# Reviewing a minibinder interface on a Micrococcales ABM domain-containing protein

The site on this ABM domain-containing protein from Micrococcales poses a problem of mixed chemistry. Nonpolar side chains lie beside charged ones, and helices give way to a loop with exposed backbone groups. A binder has to cover the greasy surface while compensating the polar groups it takes away from water.

Target sequence: MIRSILTLHTAPEQSVSVLELYRREAILQESLDLTRALGSEIASAVDGSGEIIVTALWPDEAAYQEWLDHPNRGRTAPELSELLADARIGVGRLYAVDHRVSKTEI

Starting minibinder, 78 residues: SFENMTKKERIKAFRELLRKNKQFSKAAAKAKTKEEYEKALKFAIKEFELKNEVELSEETIEEFKEVFKEEVEKERKQ

Computed backbone of the complex, before any changes:
């Protein structure tokens, strides 16, 4: 099982717009519906910097690559590219999940 | 993965992106200022970074500038 993390080095103003785009276009739900993704989330830093992470769980590395190559990712790319024009985009990093624990809530 | 791509493979991937998304090279071909040209290039680079979830090095960006220039010249000759 693989966890992916993408960091977007956005300012606070850009961050609000990126989160709105992800909600409006249901980008995370689309990836969950169209791929072998097990779950995902987008989050902003609580320090007020506006930095965003996009993270997901995949059964394997190939599932992550299939999403990167998925034709439907191009649907929102123009608007997202404009929002991020002046933001630095971090490398999508992959982590082998060793183990997971959770409570029974959300 | 992008990190394992050769220079030739990176250039091919960017050229394919430009040919599938001709709005970038067309905008640059119509540009009347350096600023308009560089804006079109900047957007093409950003779209590549987002699509592949990568941060491009300065060396790779310089390589991509040459590819962009070639595709823009093709648009100007149409």
């Amino acid at each position: 099982m693989i966890r992916s993390i993408l960091t977007l080095h956005t300012a606070p103003e850009q961050s609000v717009s990126v989160l709105e785009l992800y909600r409006r276009e249901a980008i995370l739900q689309e990836s969950l519906d169209l791929t072998r993704a097990l779950g995902s989330e987008i989050a902003s830093a609580v320090d007020g910097s506006g930095e965003i992470i996009v993270t997901a769980l995949w059964p394997d590395e190939a599932a992550y690559q299939e999403w990167l190559d998925h034709p439907n990712r191009g649907r929102t790319a123009p608007e997202l590219s404009e929002l991020l024009a002046d933001a630095r985009i971090g490398v999508g990093r992959l982590y082998a999940v060793d183990h997971r624990v959770s409570k029974t809530e959300i | 993965s992008f990190e394992n791509m050769t220079k030739k493979e990176r250039i091919k991937a960017f050229r394919e992106l430009l040919r599938k998304n001709k709005q970038f090279s067309k905008a640059a071909a119509k540009a009347k200022t350096k600023e308009e040209y560089e804006k079109a290039l900047k957007f093409a680079i950003k779209e590549f970074e987002l699509k592949n979830e990568v941060e491009l090095s300065e060396e790779t960006i310089e390589e991509f500038k040459e590819v962009f220039k070639e595709e823009v010249e093709k648009e100007r000759k149409q």

All structures here are computed, and every gain or loss in binding is a prediction that no measurement has confirmed. Each candidate carries one mutation and is compared with the reference, meaning the best design up to that point.

In the starting model, binder helix 3 lies against the target from R73 to I89. The binder loop that follows reaches target L6, Y64, L68, R88 and G92.

## Helix 4 and the contact face of helix 3

The first candidate, K77N, is about level with the reference by the score and is not kept. Binder position 77 lies in helix 4, where neither lysine nor asparagine makes lasting contact with the target, so the charge has no evident interface role to lose.

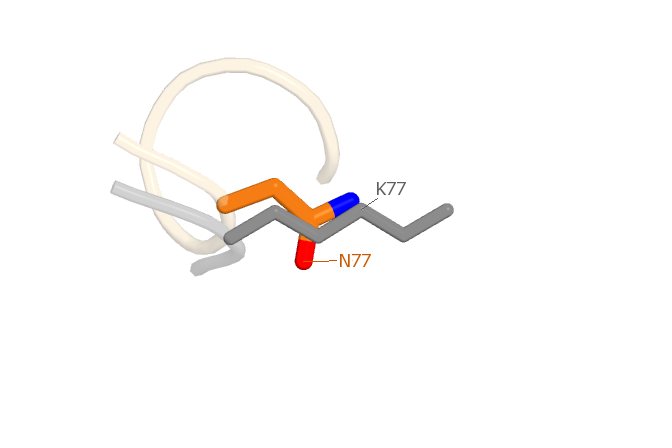
K77N is shown with the old side chain gray and the new one orange; target residues, blue in these close-ups, are too distant to appear here. Only one of the repeated predictions is pictured each time, with dashes for its possible hydrogen bonds; the text counts only contacts that most of the models share.

F43D, in helix 3, is disfavored by the calculation. The phenylalanine rests against target E82 and A85, whereas the aspartate candidate cannot be placed reliably on the target. A likely cause is that it removes nonpolar surface while bringing a negative charge close to E82.

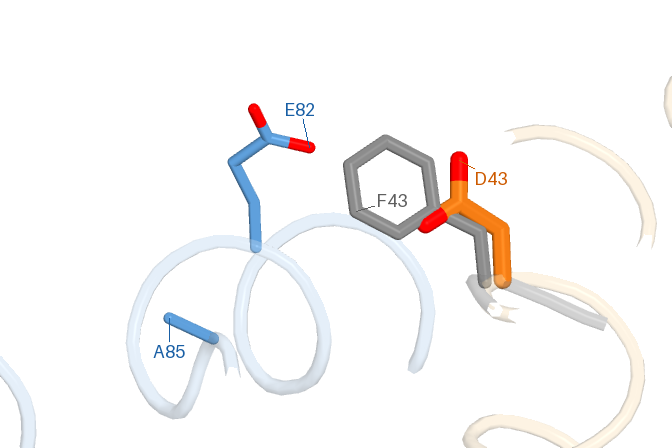
Binder mutation F43D is shown beside target E82 and A85.

## The loop after helix 3

E53I is inferior by the score. Binder E53 lies against target L6, Y64 and L68, hydrogen bonds to Y64 and forms a salt bridge with R73, while its backbone pairs with that of G92. With isoleucine, the modelled binding arrangement is uncertain. A hydrocarbon might suit the leucines, but it cannot replace the polar interactions of the carboxylate.

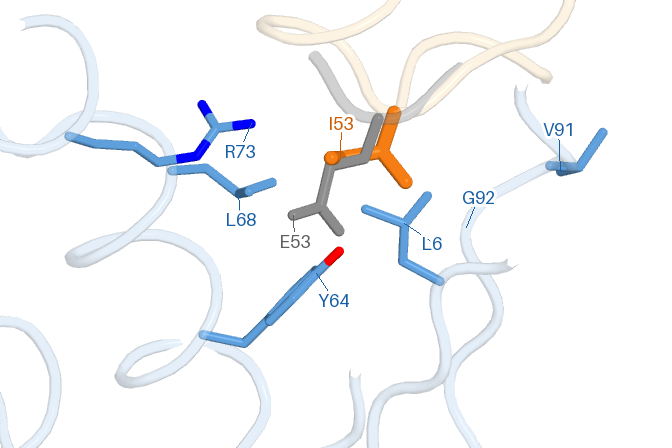
E53I is shown among target L6, Y64, L68, R73, V91 and G92.

The calculation also disfavors E53Y, which again gives no dependable model of the complex. Tyrosine can hydrogen bond, but it is bulky and offers target R73 no negative charge. Together, the two mutations suggest that this spot prefers a flexible acidic side chain, and E53 stays.

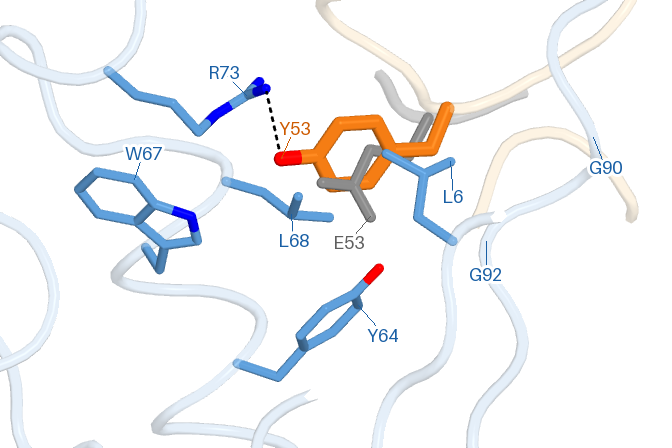
E53Y appears with target residues including Y64, W67, L68 and R73.

E55Q leaves the score essentially unchanged and is not carried forward. Glutamine still lies along target R88 but gives up the salt bridge that glutamate makes with it. That ion pair apparently adds little, as is common where water can compete for both charges.

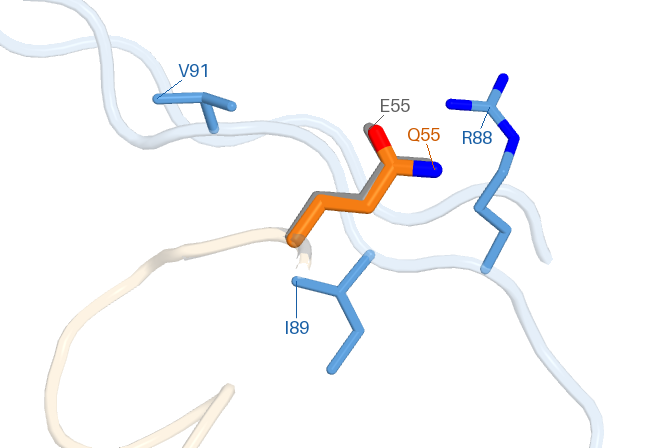
E55Q is shown near target R88, I89 and V91.

## Helices 2 and 3 opposite target S81

F24Y is superior by the score and becomes the reference. Phenylalanine at this helix 2 position has no persistent target contact, while tyrosine forms a hydrogen bond with target S81. The added hydroxyl plausibly lets the same ring reach a polar partner.

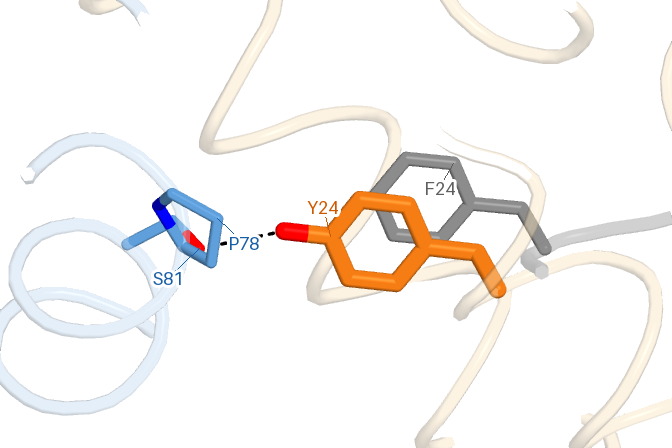
F24Y is shown opposite target P78 and S81.

The calculation strongly favors F43I, which joins Y24 in the reference. Packing at this position shifts from target E82 and A85 to S81 and E82. Elsewhere, binder K39 gains a salt bridge with target E82, and binder E47 gains a backbone hydrogen bond to target S81. The smaller, still nonpolar side chain may let helix 3 settle more snugly against the target helix.

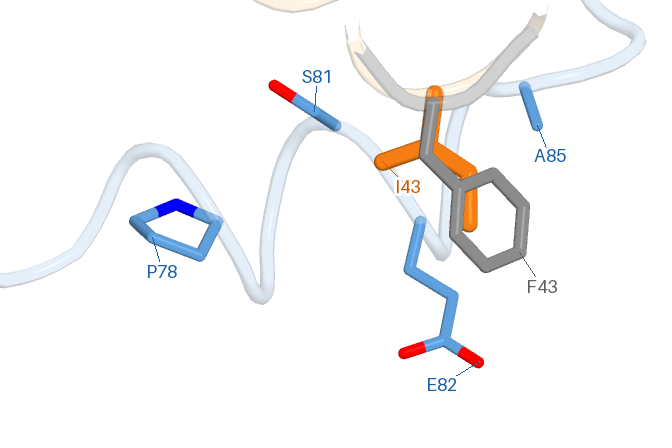
F43I appears alongside target P78, S81, E82 and A85.

K46Q, one turn along helix 3, is far inferior by the score. The lysine stretches across target S81, L84 and A85 and hydrogen bonds to the backbone of A87. The glutamine candidate has no trustworthy placement, so its contacts cannot be read. Being shorter and neutral, glutamine probably cannot combine that packing with the same reach to the backbone.

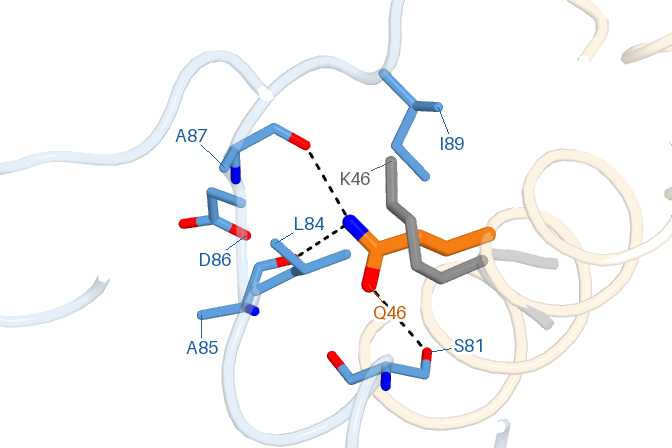
K46Q is shown with target residues including S81, L84, A85 and A87.

I43K is heavily disfavored by the calculation. The lysine touches target E82 and forms a salt bridge with it, but the packing against target S81 disappears, as does the bridge from binder K39 to E82. One ion pair thus replaces another at the cost of packing. With aspartate also disfavored, position 43 seems to need nonpolar shape more than either charge.

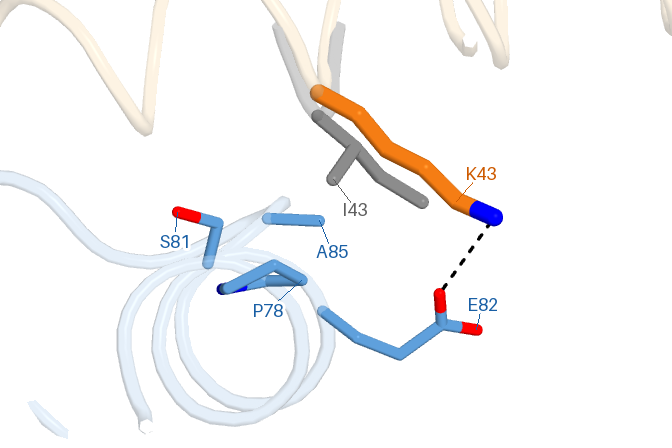
I43K is drawn with target P78, S81, E82 and A85.

## The far end of helix 3

By the score, L50F is inferior to the reference. Leucine nestles among target L80, S81, L84 and I89. Phenylalanine keeps L80 and the backbone hydrogen bond to R73, but trades the other three for packing against L6, R73 and A77. Binder K51 now touches target A77, and binder K39 loses its bridge to target E82. The ring appears to fit the leucine's space poorly and to settle elsewhere.

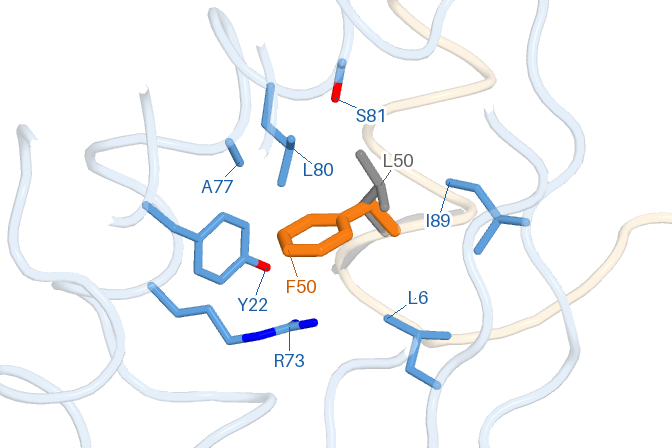
L50F is shown among target residues including L6, R73, A77, L80 and I89.

The calculation is indifferent to N52L, so the reference keeps asparagine. Both side chains only graze target L68, and added hydrophobicity presumably achieves little with so little surface to bury.

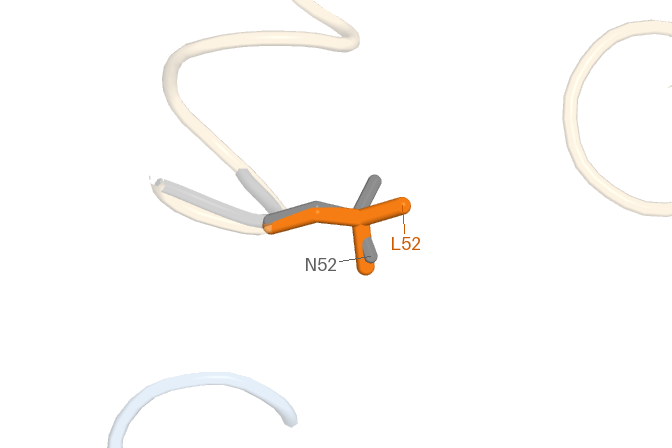
N52L is shown with no target residue near enough to draw.

## Around target P78 and R88

Y24M is disfavored by the calculation. In the current reference, the tyrosine only brushes target P78 and S81, and methionine holds no stable contact at all. Loss of the hydroxyl may matter, although such light contact explains the result only in part.

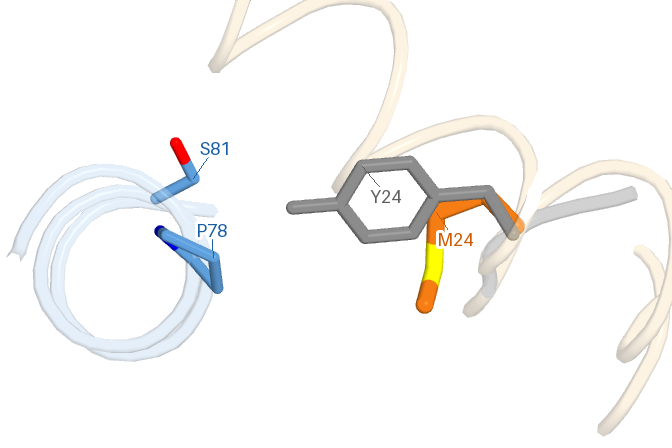
Y24M appears opposite target P78 and S81.

E47H, in helix 3, is superior by the score and is carried forward. Histidine keeps the packing against target A77 and the backbone hydrogen bond to S81, and it adds contact with P78. Its flat ring may cover this small nonpolar patch better than a carboxylate does. The salt bridge from binder K39 to target E82 is lost, so a predicted gain does not require that pair.

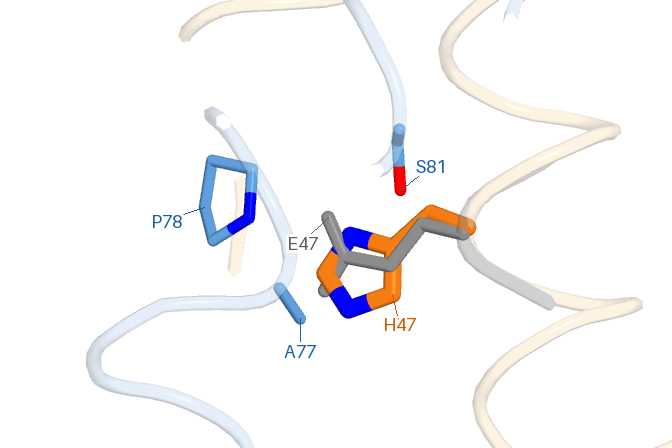
E47H is shown against target A77, P78 and S81.

With E55A, the score stays about where it is and the reference stands. This loop residue loses both its packing and its salt bridge with target R88, leaving alanine in faint contact with I89 and V91. As with glutamine, the R88 interaction looks dispensable.

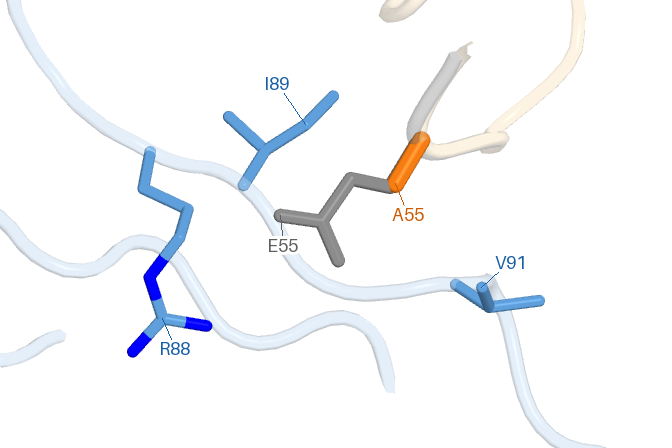
E55A is drawn near target R88, I89 and V91.

Y24F, which restores the starting residue, is far inferior by the score. The light contacts with target P78 and S81 vanish, and binder H47 loses its backbone hydrogen bond to S81. Since only a hydroxyl is removed, that group may help hold the neighboring interface in position. This reading fits the preference for tyrosine over both phenylalanine and methionine.

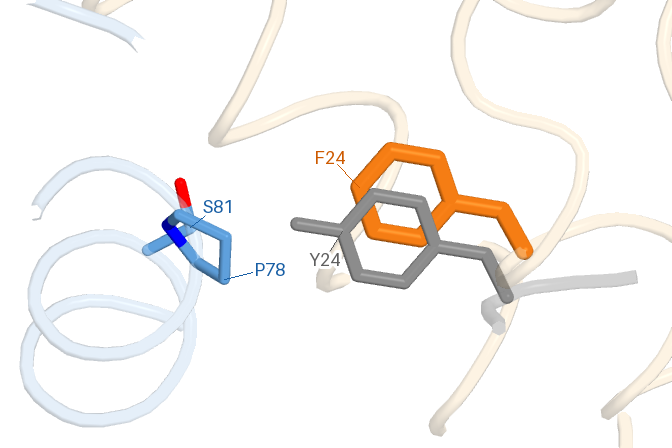
Y24F is shown with target P78 and S81.

## Helix 3 and the loop before it

The calculation disfavors K51F. Position 51 keeps its backbone hydrogen bond to target R73, and the ring adds packing against R73 and G74. However, binder L50 loses its own backbone bond to R73, and binder E53 no longer rests on target Y64 and L68. The new bulk seems to gain local contact by displacing more valuable neighbors.

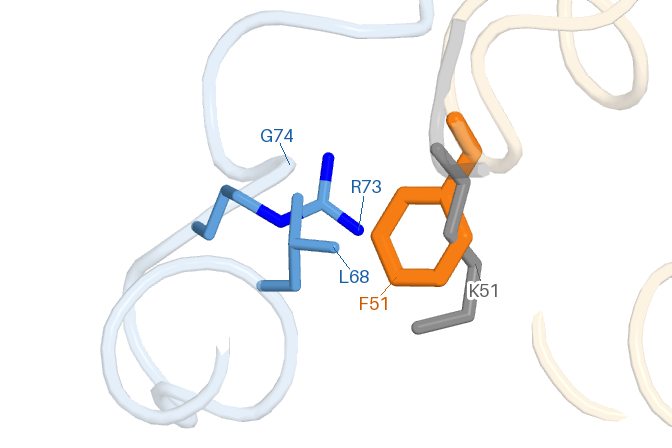
K51F appears beside target L68, R73 and G74.

A31D roughly ties with the reference by the score and is not adopted. Neither alanine nor aspartate in this binder loop engages the target consistently, which fits the lack of effect.

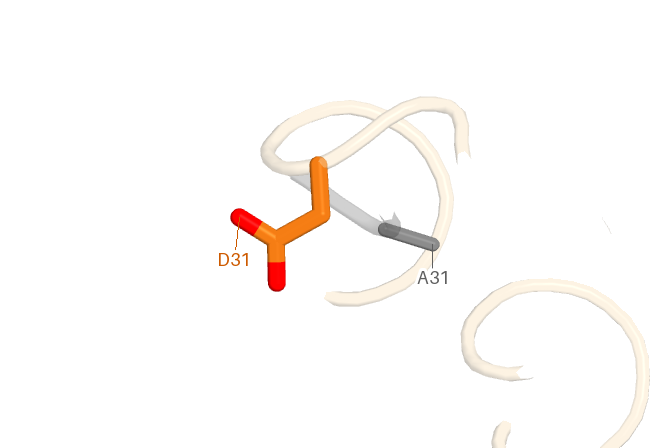
A31D is shown without target residues, as none lies close enough.

K46L is strongly disfavored by the calculation. Leucine still contacts target S81 and L84 and exchanges A85 for I89, but it cannot hydrogen bond to the A87 backbone. A new bond from binder K42 to the backbone of target A85 does not make up the difference. Read with K46Q, this suggests that the position needs both lysine's length and its charged tip.

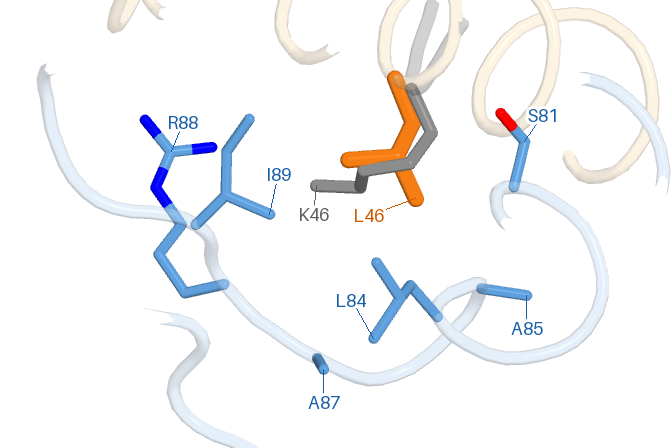
K46L is shown with target residues including S81, L84, A85, A87 and I89.

## The whole interface

The best design overall is F24Y/F43I/E47H. It is far superior to the start by the score, and its interface is predicted with confidence.

Final sequence: SFENMTKKERIKAFRELLRKNKQYSKAAAKAKTKEEYEKALKIAIKHFELKNEVELSEETIEEFKEVFKEEVEKERKQ

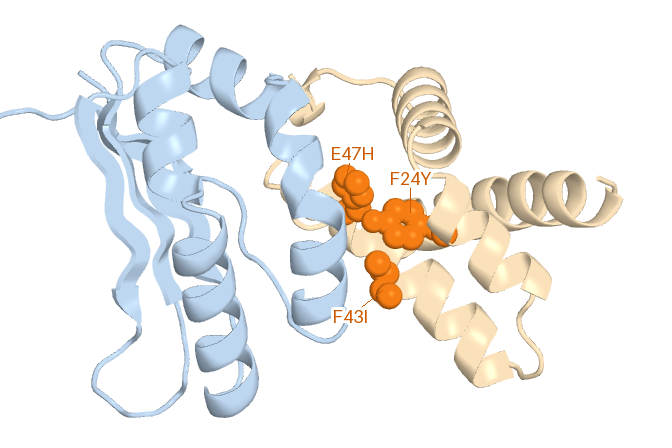
The final complex is shown with the target pale blue, the binder pale orange and the side chains that differ from the start as orange spheres.

The predictions favor an interface carried by binder positions 43, 46, 47 and 50 in helix 3, with 53 in the following loop and support from 24 in helix 2. For packing, they prefer compact aliphatic side chains: isoleucine at 43 against target S81 and E82, and leucine at 50 among target L80, L84 and I89. Histidine at 47 suits target A77 and P78.

For polar contacts, they favor lysine at 46 to reach the backbone of target A87, glutamate at 53 to meet target Y64 and R73, and a tyrosine hydroxyl at 24 near target S81. Binder positions 31, 52, 55 and 77 tolerate the mutations tried, without gain.

The predictions argue against either charge at 43, against phenylalanine at 43, 50 or 51, and against giving up the polar groups of Y24, K46 or E53. On this target, an added contact should be weighed against what its neighbors lose.